Designing a minibinder against a bacterial pyridoxamine 5'-phosphate oxidase domain protein

A loop tryptophan stood out at the binding site of the target, a bacterial pyridoxamine 5'-phosphate oxidase putative domain-containing protein. It belonged to a largely hydrophobic surface, flanked by threonines and basic residues.

Target sequence: MADLHEIAPSFVEMAHQIVWCTVSTVDSSDRPRSRVLHPLWEWQDGELTGWILTGATPAKRAHLARSPHVACNYWTPSHDTCLAECHAEWVADLDTKTRIWNLFREAPEPLGYDPGGIGVPGWTGPDAPTVALLRLRPWRLRVLPGENLAKGVPVTSWRA

Starting binder, 63 residues: MTYEEYRRAKREVLAEILREYTPEELQEMAPNSKKDPEARQLAFLIVFLANDILEDEDEEEDE

Structure prediction before any mutation:
Amino acid sequence: MADLHEIAPSFVEMAHQIVWCTVSTVDSSDRPRSRVLHPLWEWQDGELTGWILTGATPAKRAHLARSPHVACNYWTPSHDTCLAECHAEWVADLDTKTRIWNLFREAPEPLGYDPGGIGVPGWTGPDAPTVALLRLRPWRLRVLPGENLAKGVPVTSWRA
Amino acid sequence: MTYEEYRRAKREVLAEILREYTPEELQEMAPNSKKDPEARQLAFLIVFLANDILEDEDEEEDE
Repeated sequence: MADLHEIAPSFVEMAHQIVWCTVSTVDSSDRPRSRVLHPLWEWQDGELTGWILTGATPAKRAHLARSPHVACNYWTPSHDTCLAECHAEWVADLDTKTRIWNLFREAPEPLGYDPGGIGVPGWTGPDAPTVALLRLRPWRLRVLPGENLAKGVPVTSWRA
Repeated sequence: MTYEEYRRAKREVLAEILREYTPEELQEMAPNSKKDPEARQLAFLIVFLANDILEDEDEEEDE
């Protein structure tokens, strides 16, 4: 098992190149529910944090209020795979929402985008009522570059 | 904007995109598209809206 310092940079690099993430929640009947979201991962000061700007749909609110756990799955046709299993919480603090809004705007391609400029209705700024922010705190990470499958190299993994 | 206005606006924006582009053009906007950065950002919007709209429908069924 790798230490967090060993795995986090490669997780972030892979996730930010793939961009699109299947994020699973658990409903009130303990059934998995999923959707595609667009996390940004911040590795700094020995801590890995995931951020999602999203609409706080009734489903996300209900699921996370009962069970604040998500699984994040990245895959691409080159068979790069990475996973983060996380605790999730909504962040209402406007200073934090503004920082993350700008972090997405400033991030390099293919990850970065302008949340106020791509055409999401009503997303005029980080204070807009339909802009919600999730903070993800991973407790488990796994990284498997597709090229390592051909070489028989084991998956890299970390657990808190 | 209220959540109900947002729900309806998302559907209208996605419908407008689907009226403006052919299926072939939409395929070129996918995350692995060879198109320029503008096409990639439109793909972000499409994925965002489609998933958010589907999830709105799920909540209606779950209540």

All structures and changes in binding came from computation, not experiment. The binder's third helix ran from that tryptophan, target Trp20, toward target Arg35 and Lys60, while its first helix lay against target Pro121. Each candidate was made from the best design so far, and only improvements were carried forward.

The first candidate had valine in place of Ala43, which grazed target Trp20, and aspartate in place of Glu55, which formed salt bridges with target Arg35 and Lys60 and a hydrogen bond with Thr57. Predicted affinity held steady. Valine still only grazed Trp20, and aspartate kept those polar bonds, so a shorter acid apparently sufficed.

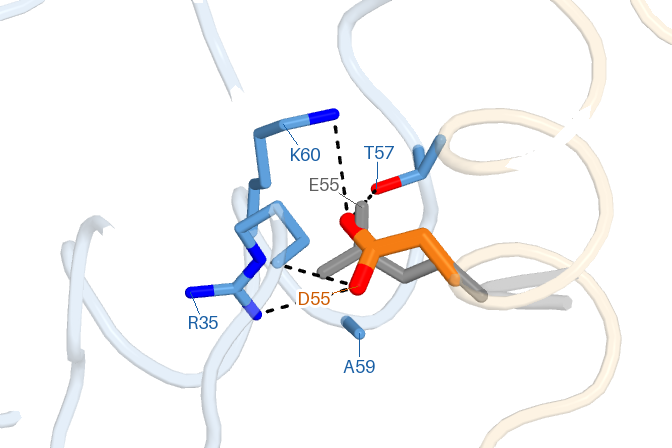
Aspartate (orange) in place of Glu55 (gray), with target Arg35, Thr57 and Lys60 (blue). These views use one predicted model apiece and draw its polar contacts as dashes; the text goes by what most predictions agree on, which may be fewer bonds.

Histidine in place of Pro37 altered a third-helix residue that rested against target Glu109. The predicted effect was neutral. Histidine hydrogen-bonded to that glutamate, perhaps an even trade for the lost packing.

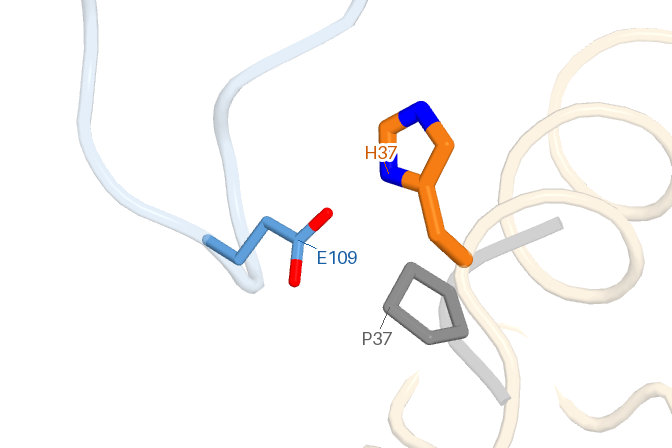
Histidine in place of Pro37, with target Glu109.

Glycine in place of Leu45 removed a side chain lying against target Ile118, Gly119 and Val120. The candidate was level by the score. Glycine only brushed Ile118, but new hydrogen bonds from binder Arg40 and Gln41 to the target backbone may have compensated.

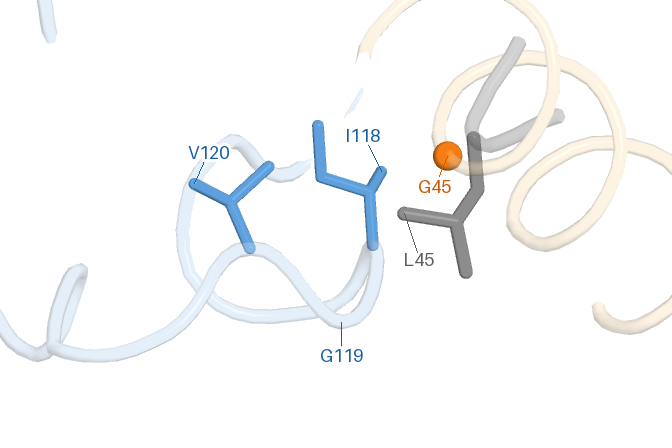
Glycine in place of Leu45, with target Ile118, Gly119 and Val120.

Next came tryptophan in place of Phe48, which touched target Thr54, Val120 and Trp123, and leucine in place of Asn51, which hydrogen-bonded to the backbone of target Val36. Predicted affinity hardly moved. Tryptophan left Thr54 and bonded to target His38, while leucine lost the backbone bond and lay against Trp20 and Val36. Gains and losses plausibly cancelled.

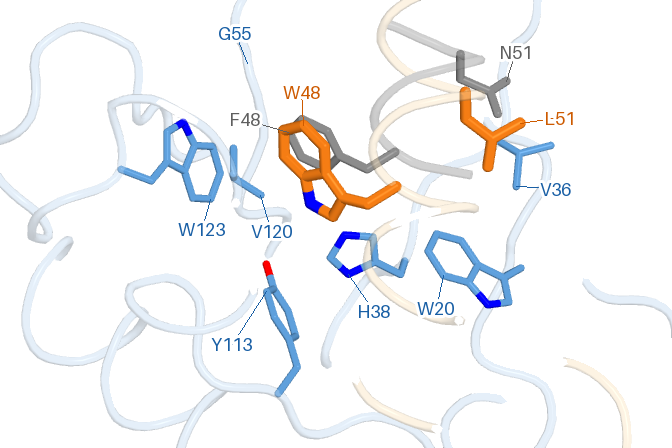
Tryptophan and leucine in place of Phe48 and Asn51, with target Trp20, Val36, His38 and Trp123.

Glycine in place of Ala9, which touched target Pro121, accompanied arginine in place of Glu59, which touched target Pro58 and Ala59. The predicted effect was negligible. Glycine scarcely reached Pro121 and arginine found no lasting partner, suggesting that neither original contact contributed much.

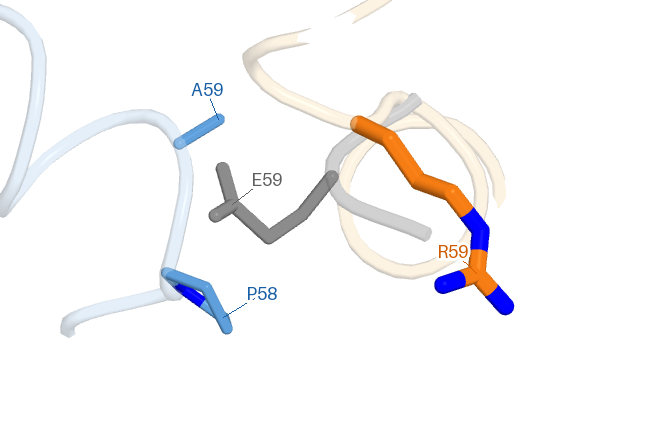
Arginine in place of Glu59, with target Pro58 and Ala59.

Isoleucine in place of Glu55 removed the acid that engaged target Arg35, Thr57 and Lys60. Predicted affinity stayed about the same. Isoleucine touched only Arg35, but binder Tyr6 and Asn32 gained hydrogen bonds to the target, possibly offsetting the lost salt bridges.

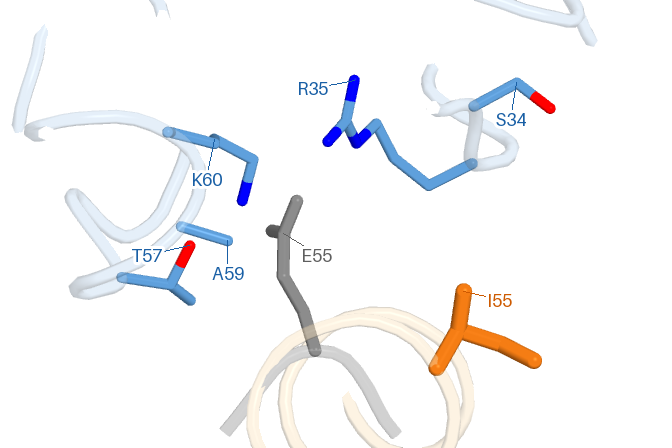
Isoleucine in place of Glu55, with target Arg35, Thr57 and Lys60.

Glutamate in place of Asp52 lengthened a third-helix acid that paired with target Lys60. Predicted affinity rose, and this became the best design so far. Glutamate exchanged the salt bridge for hydrogen bonds to target Thr54 and the Gly55 backbone, settling against Gly55 and Thr57. Its extra methylene probably supplied the necessary reach.

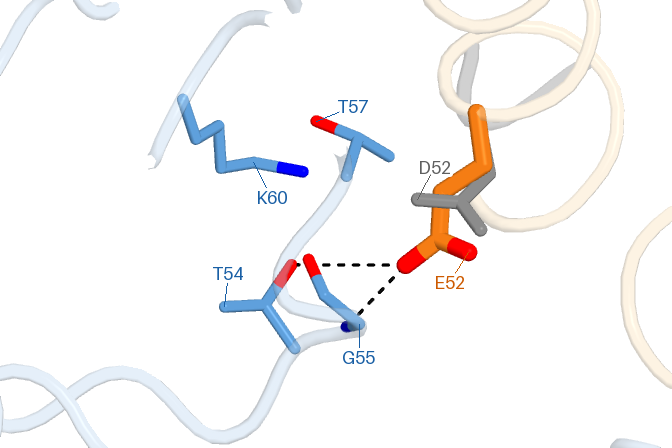
Glutamate in place of Asp52, with target Thr54, Gly55, Thr57 and Lys60.

Valine in place of Phe44 removed a ring that contacted target Val19, Trp20, His38 and Tyr113. By the score, the two designs were comparable. Valine still reached His38 and Tyr113, so a small hydrophobic group seemed sufficient.

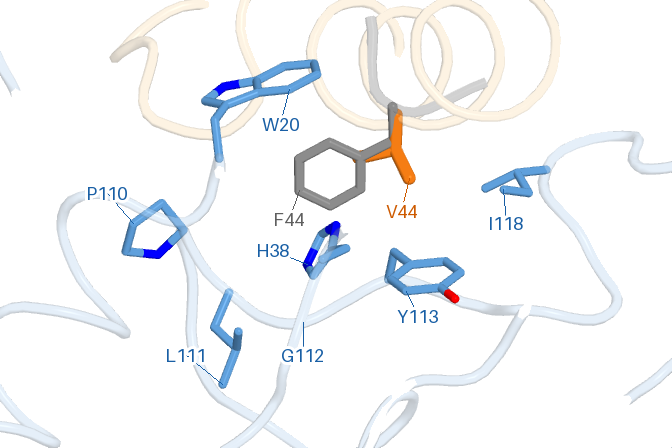
Valine in place of Phe44, with target Trp20, His38 and Tyr113.

Valine in place of Tyr3, a first-helix residue against target Thr57 and Pro58, came with aspartate in place of Glu55, the partner of target Arg35, Thr57 and Lys60. The predicted effect was negative. Aspartate kept its polar bonds, but valine made no stable contact and binder Glu52 lost its packing. Since aspartate had been tolerated earlier, losing the tyrosine was the likelier cause, though this pair could not establish it.

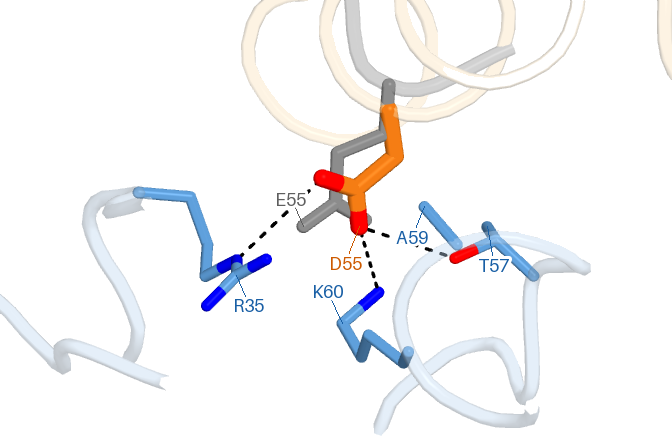
Aspartate in place of Glu55, with target Arg35, Thr57 and Lys60.

Aspartate in place of Tyr3 changed only the residue lying against target Thr57 and Pro58. Predicted affinity fell. Aspartate had no regular partner, and binder Met1 came away from target Pro121 and Gly122. The aromatic ring, well suited to stacking on proline, probably anchored this end of the binder.

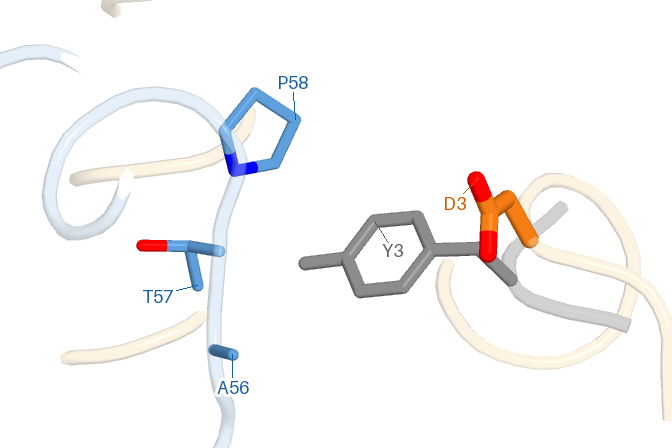
Aspartate in place of Tyr3, with target Thr57 and Pro58.

Another candidate had asparagine in place of Glu52, which bonded to target Thr54 and Gly55, and glutamate in place of Asp62, which skimmed target Arg33. It was far inferior by the score. Glu62 formed a salt bridge with Arg33, while asparagine kept only the Gly55 bond. Lost reach at position 52 would fit the earlier advantage of glutamate over aspartate, although neither mutation was tested alone.

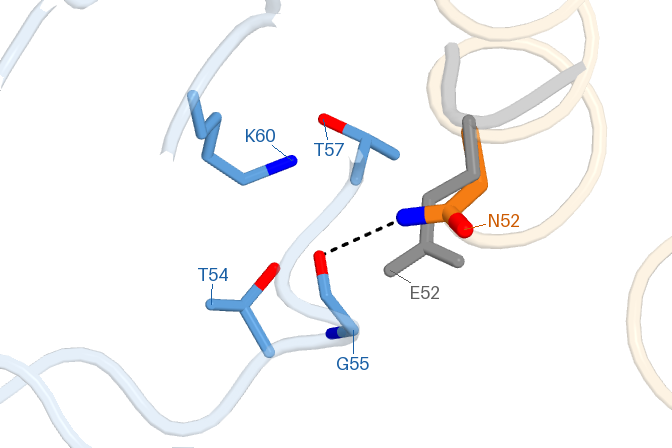
Asparagine in place of Glu52, with target Thr54, Gly55 and Thr57.

Leucine in place of Asn32, a loop residue bonded to the target's Gln17 backbone and touching Val19 and Pro110, was paired with glycine in place of Leu45, then against target Gly119 and Val120. Predicted affinity was essentially unchanged. Both positions largely disengaged, and new packing by binder Tyr6 and Val13 may have made up the difference.

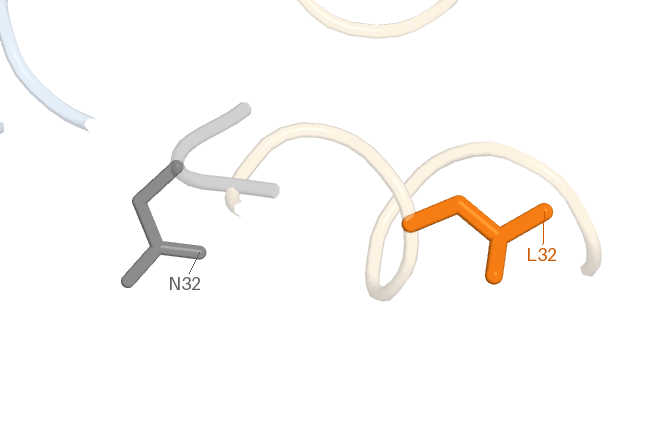
Leucine in place of Asn32, with the old binder laid onto the new pose and no target residue close enough to draw.

Glutamine in place of Asn51 extended an amide that touched target Arg35 and bonded to the Val36 backbone. The predicted effect was neutral. Glutamine preserved the bond, though the earlier tolerance of leucine suggested an undemanding position.

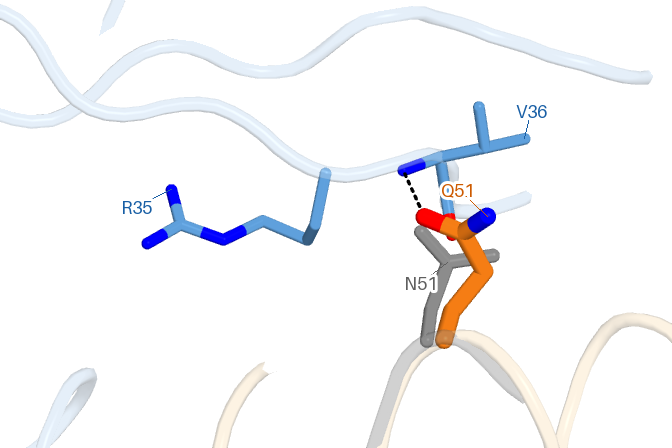
Glutamine in place of Asn51, with target Arg35 and Val36.

Methionine in place of Leu45, beside target Gly119 and Val120, was combined with isoleucine in place of Val47, beside target Trp20 and Val36. Predicted affinity fell. Methionine shifted to target Ile118 and Gly119, isoleucine kept valine's partners, and binder Glu52 lost its packing against target Gly55. These modest changes did not clearly explain the decline.

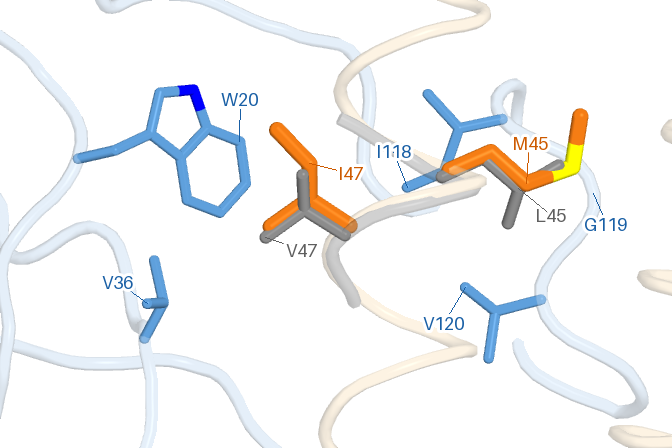
Methionine and isoleucine in place of Leu45 and Val47, with target Trp20, Val36, Ile118, Gly119 and Val120.

Valine in place of Phe44, the ring against target Val19, Trp20, His38 and Tyr113, returned alongside tryptophan in place of Glu59, which touched target Pro58. This candidate was superior by the score, and both mutations were carried forward. Valine retained all those partners but Val19, and tryptophan spread across target Pro58, Ala59 and Ala62. Because valine alone had been neutral, the gain probably came from the indole covering this nonpolar helical patch.

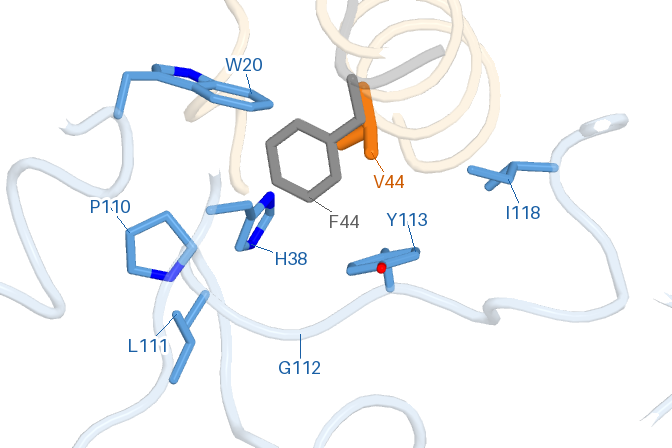
Valine in place of Phe44, with target Trp20, His38 and Tyr113.

Lysine in place of Glu55 reversed the charge facing target Arg35 and Lys60, and isoleucine in place of Asp58 removed a faint contact with target Arg33. The predicted effect was negative. Lysine touched only Arg35, isoleucine had no steady partner, and binder Trp59 slipped off target Pro58, although binder Asp56 picked up Arg35 and Thr57. Since an uncharged residue at 55 had been tolerated, charge repulsion was a plausible but unisolated cause.

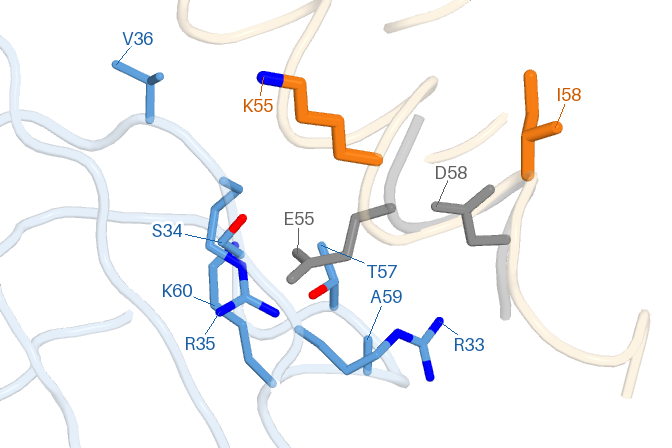
Lysine and isoleucine in place of Glu55 and Asp58, with target Arg33, Arg35 and Lys60.

The best design overall carried glutamate in place of Asp52, valine in place of Phe44 and tryptophan in place of Glu59. It was far superior to the start by the score, and its interface was modelled with confidence.

Final sequence: MTYEEYRRAKREVLAEILREYTPEELQEMAPNSKKDPEARQLAVLIVFLANEILEDEDWEEDE

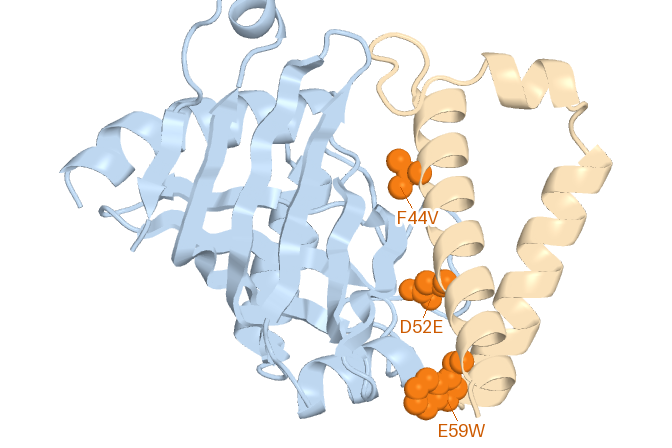
The final complex, with the target pale blue, the binder pale orange and the mutated side chains as orange spheres.

The predictions favored a binder with glutamate at 52, long enough to bond to target Thr54 and Gly55, and with aromatic residues around target Pro58: tyrosine at 3 and, by inference, tryptophan at 59. Binder positions 44, 47 and 48 covered the hydrophobic surface from target Trp20 to Trp123, with either valine or phenylalanine serving at 44. Binder positions 32, 37 and 51 were tolerant. The changes to avoid were a small residue at 3 and, on the weaker evidence of paired mutations, a short amide at 52, a positive charge at 55, and methionine at 45 together with isoleucine at 47.